The target was a DUF3861 domain-containing protein from an unclassified Sphingomonas.

Target sequence: MAHHYRVTVEAIGEENTGGPLVFETSNHDELFAITDRIRSKNIVPDDEAASFAIGLKLFTETMLRHRKHPLFSELQPAIAHFMKALKSTPGT

Starting minibinder: MSAEERAKKLIEKFKKSKDDEEKEDLLFDLAEVYADAEMYKEILKVAKLLKKYSGDPAKALWLLSIFLGDAWDEYKEEAEKIIKQ

Computed backbone of the complex, before any changes:
Amino acid sequence: MAHHYRVTVEAIGEENTGGPLVFETSNHDELFAITDRIRSKNIVPDDEAASFAIGLKLFTETMLRHRKHPLFSELQPAIAHFMKALKSTPGT
Amino acid sequence: MSAEERAKKLIEKFKKSKDDEEKEDLLFDLAEVYADAEMYKEILKVAKLLKKYSGDPAKALWLLSIFLGDAWDEYKEEAEKIIKQ
């Protein structure tokens, strides 16, 4: 694991209950650069790029570590093709 | 232990293993060592081995998509050749 992060989720808005949720994670990718690259692909609105990119990288890291669990192994071919399609989408 | 020493140890285990599932696990471990060291050409070699021993191009695609990371565009043509063959 090359990069280390602390993730904080804070509730906002008129009814702010619970949290914050704080956890540490590692990733092979530099997450800020990946987010910028995904934003440039215009697949989702600019204000959704971070949630999409971070969600994707956190989820796929879990899939990697638990790739033999049937829940993840059954999904793996579809996610692999999704990741290829995502990487092949040109940025701006 | 250096990335080179860790890789050598994993390669030795891979060569001795007679269990295809264990071989696949070792290849994923090896790719992670190479990714942490930014040795992207070695990751391509690992993906080719994974496809050979698993018979599954989707597993090789998964390994490449994860461990090449930002380097995907630099090695895209080579990665696609591995998946298609």

All structures and binding effects described here were computed, and none was measured.

The first design carried p.Leu61Lys, in helix 4 of the binder, and its predicted hold on the target was looser than that of the starting sequence. Leu61 had rested against the target's Ala80, His81 and Lys84, whereas the lysine variant could not be placed on the target with confidence. A positive charge was probably a poor substitute for a hydrophobic side chain so near Lys84. The mutation was dropped.

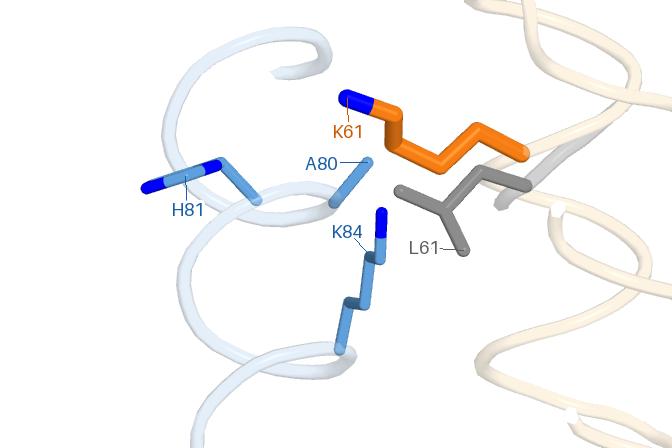
The binder's p.Leu61Lys beside target Ala80, His81 and Lys84, with the old side chain in gray, the new one in orange and target residues in blue. Here and below, any dashes link polar atoms that lie close in one sampled model; the text counts only contacts that most of the models share.

Combining p.Glu32Pro in helix 2 with p.Trp72Phe in helix 5 gave a design expected to bind less avidly than the parent sequence, meaning the best design so far. Glu32 had touched the target's His28, and Trp72 its Lys87, but the variant had no reliable binding geometry. Proline may have disturbed the helix, or the smaller ring may have covered Lys87 less well. Neither mutation was kept.

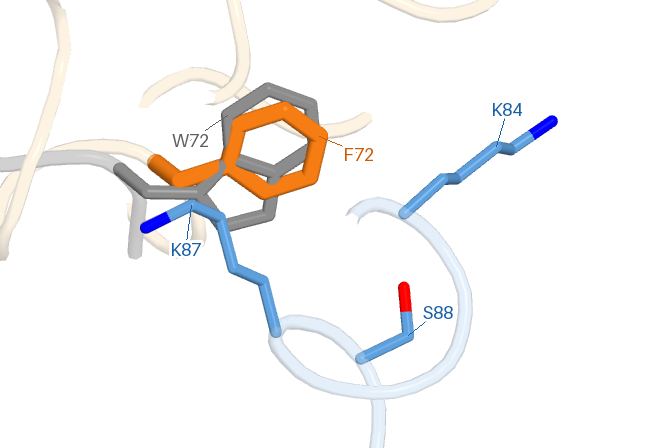
The binder's p.Trp72Phe with target Lys84, Lys87 and Ser88.

With p.Trp72Gln alone, recognition of the target was predicted to deteriorate. Again no dependable pose emerged. Tryptophan offers a broad aromatic face to a lysine such as the target's Lys87, which glutamine presumably could not replace, and Trp72 stayed.

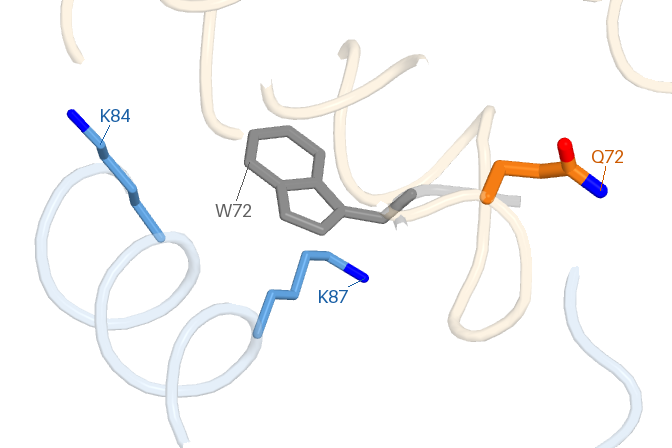
The binder's p.Trp72Gln, overlaid on the parent's pose, with target Lys84 and Lys87.

The next design paired p.Ala35Phe in helix 2 with p.Ser54Thr in helix 3, and its computed binding was improved. Ala35 had only grazed the target's His28, while Phe35 lay against both that residue and Met1. Binder position 54 made no lasting contact before or after. Elsewhere, the binder's Glu24 gained a salt bridge to target Arg67, and its Ile66 met His28. A large ring reaching the target's loops seemed the likelier cause, though the two mutations were not tested separately. Both entered the parent sequence.

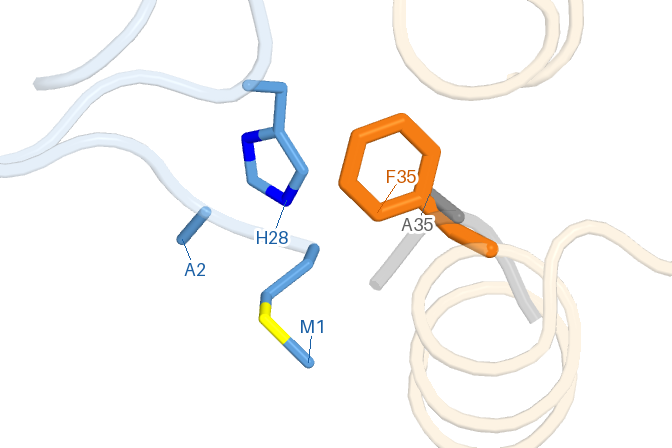
The binder's p.Ala35Phe with target Met1, Ala2 and His28.

Following p.Glu21Pro, in helix 2, the target was predicted to be bound worse than by the parent sequence. Both glutamate and proline merely brushed the target's Lys68, but the nearby bridge from binder Glu24 to target Arg67 disappeared. Proline's rigid backbone may have shifted this stretch of helix, and it was not retained.

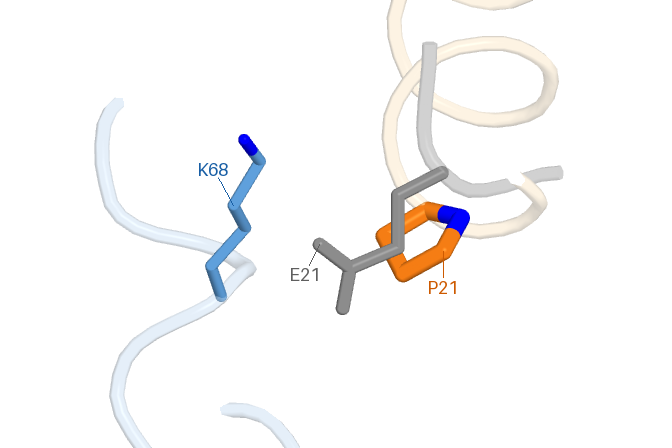
The binder's p.Glu21Pro with target Lys68.

Judged against the parent sequence, the p.Asp25Glu design had a looser modelled hold. In helix 2, Asp25 had formed salt bridges with the target's Arg67 and Lys68. Glutamate kept the first but only leaned on Lys68, and binder Glu24 lost its bridge to Arg67. The charge was the same, so the extra methylene group probably put it in a less useful place. Asp25 remained.

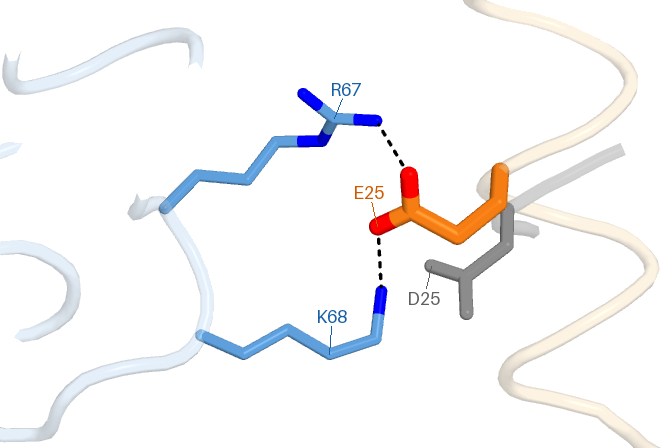
The binder's p.Asp25Glu with target Arg67 and Lys68.

The p.Ser65Leu design, altered in helix 4, was expected to bind far more avidly than the parent sequence. Ser65 had touched only the target's Met83, whereas leucine reached Ala80, Met83, Lys84 and Lys87, along one face of a target helix. Lysines have long hydrocarbon stems beneath their charged tips, so this patch probably suited a larger nonpolar side chain better than a small hydroxyl. Leu65 joined Phe35 and Thr54 in the parent sequence.

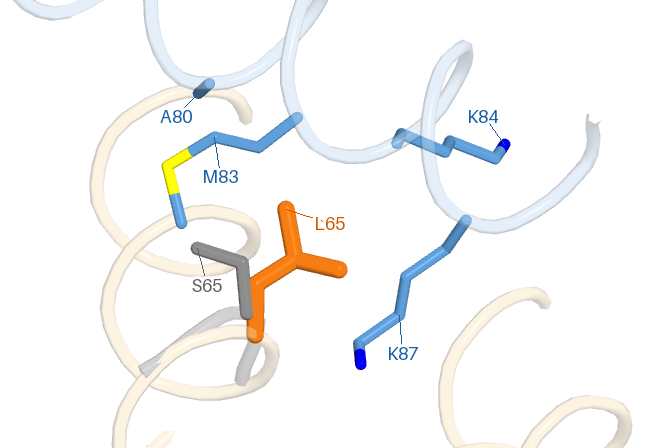
The binder's p.Ser65Leu with target Ala80, Met83, Lys84 and Lys87.

When p.Phe28Ile was made in helix 2, predicted recognition deteriorated. Phe28 had spanned the target's Leu64 and Arg67, but isoleucine reached only Arg67. The binder also lost Ile66's contact with Leu64 and Glu24's bridge to Arg67, although its Leu61 picked up target His81. Hydrophobicity alone was apparently not enough without the ring's reach, and Phe28 was kept.

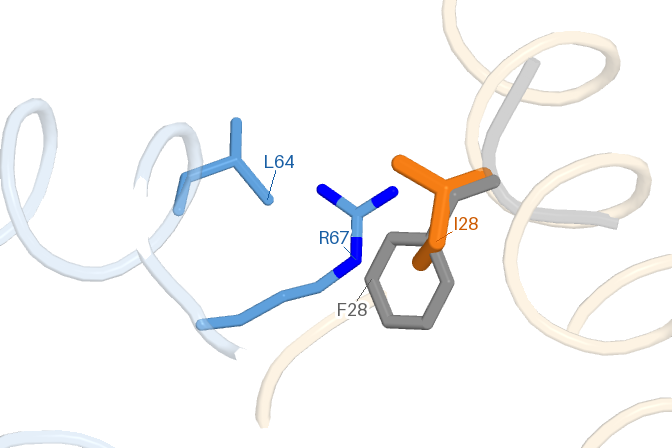
The binder's p.Phe28Ile with target Leu64 and Arg67.

In computed binding, a design with p.Phe35Glu and p.Ala58Gly was severely impaired. Glu35 still touched the target's His28 and hydrogen-bonded to it, but let go of Met1. Gly58, in helix 4, kept the backbone hydrogen bond to target Gln76 while losing contact with Pro77. The binder's Glu32 also lost its hydrogen bond to His28, and its Trp62 traded target Arg67 for Thr60 and Ile79. Each mutation removed a nonpolar contact, so either could have contributed. Both were discarded.

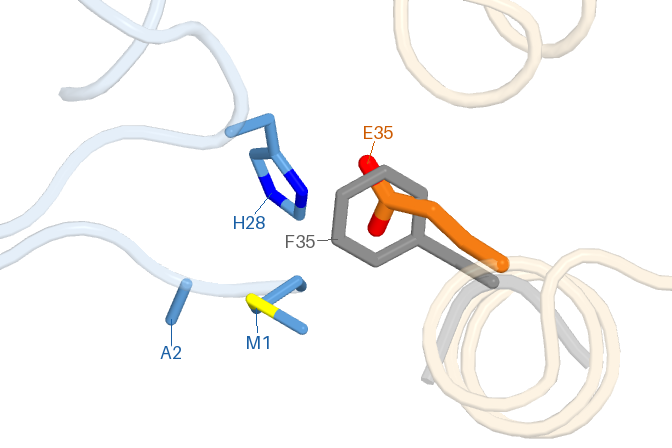
The binder's p.Phe35Glu with target Met1, Ala2 and His28.

After p.Phe35Ala and p.Ala58Lys together, the target was expected to be bound far worse than by the parent sequence. Ala35 scarcely reached the target's Met1 and His28, while Lys58 preserved the contacts with Gln76 and Pro77. The binder's Leu61 came away from target Ala80, and its Ile66 from His28 and Leu64. New polar links, from binder Glu32 to target Arg65 and from binder Asp36 to Met1 and His28, did not compensate. Losing the ring was a plausible cause, but a cost from the lysine could not be excluded. Neither mutation went forward.

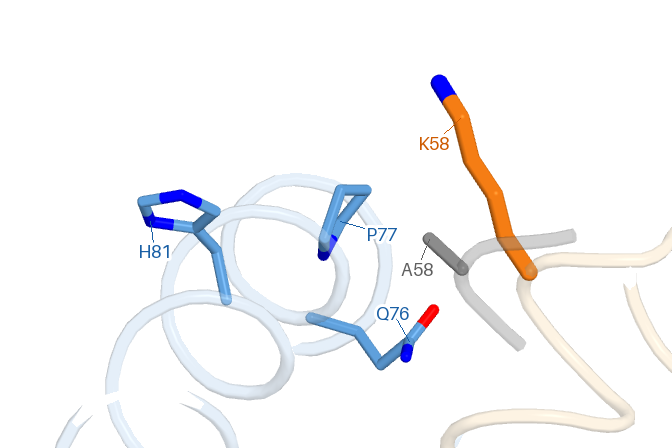
The binder's p.Ala58Lys with target Gln76, Pro77 and His81.

Compared with the parent sequence, p.Ile66Tyr in helix 4 loosened the predicted hold. Ile66 had sat against the target's His28 and Leu64. Tyrosine kept both, added Thr60 and Glu61, and made hydrogen bonds to Glu61, including its backbone. Binder Glu21 also gained a backbone hydrogen bond to target Lys68. These added contacts did not explain the outcome, though burying polar groups can cost more than their new bonds repay. Ile66 stayed.

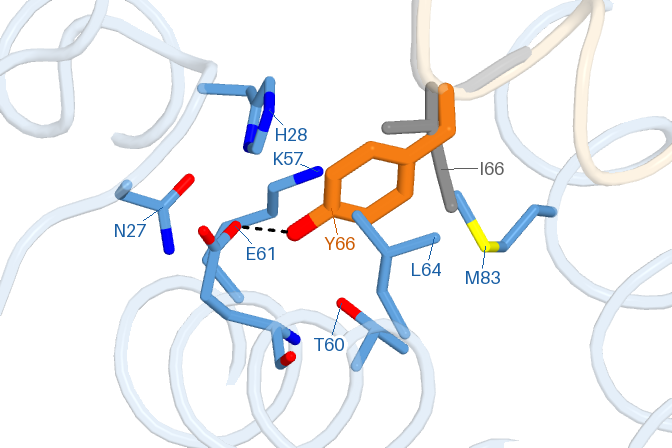
The binder's p.Ile66Tyr with target Asn27, His28, Lys57, Thr60, Glu61, Leu64 and Met83.

A design carrying p.Glu21Asp and p.Glu80Asp was predicted to bind about as well as the parent sequence. By now Glu21 had a salt bridge to the target's Lys68, which the shorter aspartate hardly reached. In helix 5, Asp80 kept the bridge to target Lys84 but no longer nestled against it. Shorter acids seemed tolerable at these two positions, and the parent sequence stood.

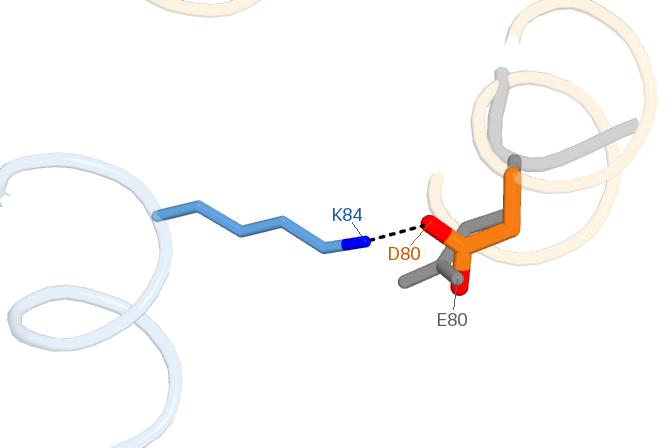
The binder's p.Glu80Asp with target Lys84.

With p.Lys59Leu, in helix 4, modelled recognition continued essentially unaltered. Neither side chain did more than skim the target's Gln76, and a new backbone hydrogen bond from binder Glu21 to target Lys68 brought no evident benefit. The leucine probably had too little target surface to cover, and it was not adopted.

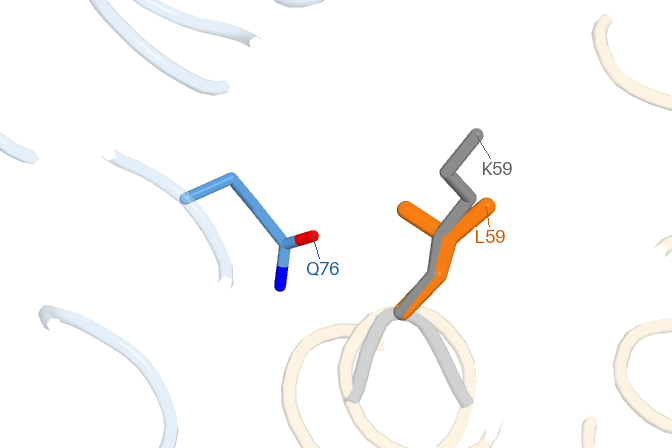
The binder's p.Lys59Leu with target Gln76.

Predicted binding was about unchanged for p.Ala58Ser. Like alanine, serine hydrogen-bonded through its backbone to the target's Gln76 and touched Pro77. Either small side chain appeared adequate, so the parent sequence kept Ala58.

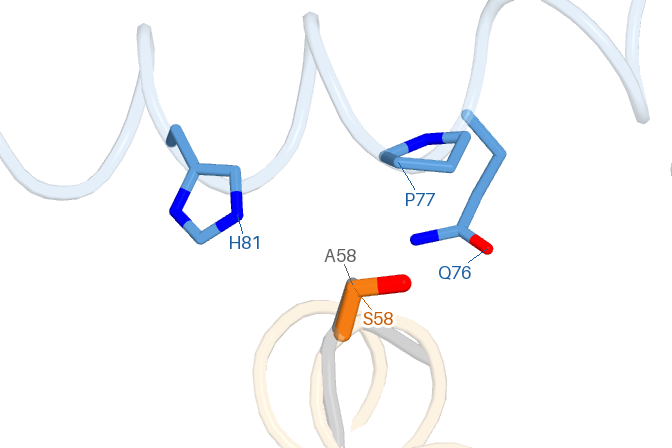
The binder's p.Ala58Ser with target Gln76, Pro77 and His81.

Following p.Leu61His, the target was predicted to be bound far worse than by the parent sequence. Leucine had fitted against the target's Ala80 and Lys84, which histidine met only glancingly. The binder's Ala58 lost both Gln76 and Pro77, its Trp62 exchanged target Met63 for Thr60 and Ile79, and its Asp36 gained a hydrogen bond to the backbone of target Met1. Together with the earlier lysine, this suggested that position 61 needed a nonpolar side chain. The mutation was rejected.

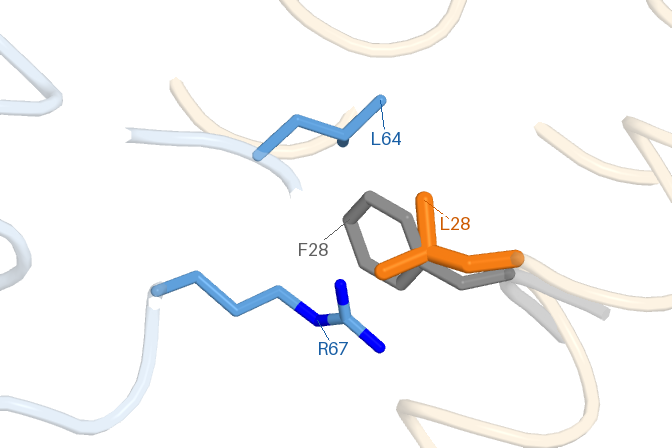
The binder's p.Phe28Leu with target Leu64 and Arg67.



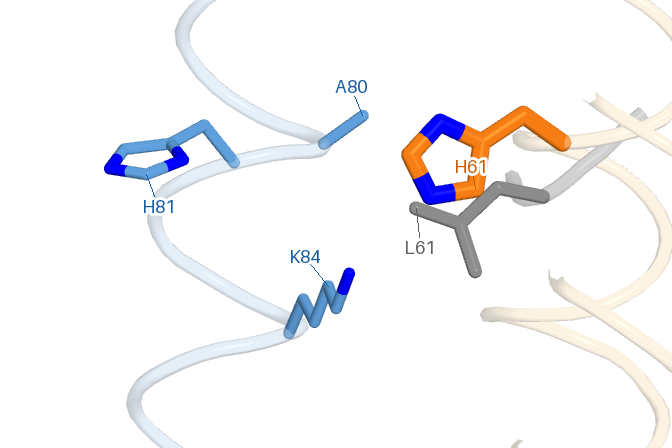
The binder's p.Leu61His with target Ala80, His81 and Lys84.

Immediately before that histidine design, one combining p.Glu21Lys and p.Phe28Leu had been made from the same parent sequence, and it too was expected to bind far worse. Lys21 gave up the salt bridge to target Lys68, Leu28 kept Arg67 but lost Leu64, and binder Glu24 lost its bridge to Arg67. The missing Leu64 contact echoed p.Phe28Ile, and reversing a charge beside a basic loop may have added to the cost. Neither mutation was kept.

The best design overall carried p.Ala35Phe, p.Ser54Thr and p.Ser65Leu. It had a confidently modelled interface and was predicted to bind far better than the starting minibinder.

Final sequence: MSAEERAKKLIEKFKKSKDDEEKEDLLFDLAEVYFDAEMYKEILKVAKLLKKYTGDPAKALWLLLIFLGDAWDEYKEEAEKIIKQ

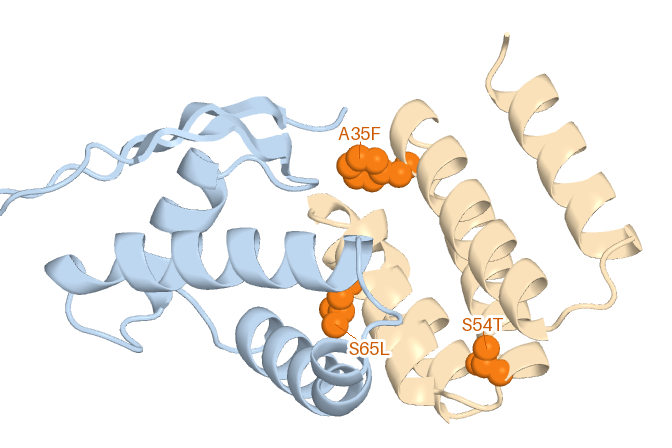
The whole final complex, with the target in pale blue, the binder in pale orange and the side chains that differ from the start as orange spheres.

The predictions favored a nonpolar core on binder helix 4: leucines at 61 and 65 against the target helix bearing Ala80 and Lys84, with Trp62, Ile66 and Phe67 around target Leu64. They also favored aromatic rings around that core, with binder Phe28 across target Leu64 and Arg67, Trp72 on target Lys87 and, probably, Phe35 on target Met1 and His28. The target's Arg67 and Lys68 were best met by acids at binder positions 21, 24 and 25, with aspartate preferred to glutamate at 25. The changes to avoid were polar or charged residues at 61, smaller side chains at 28 or 72, tyrosine at 66 and proline in helix 2, and probably also removal of the ring at 35.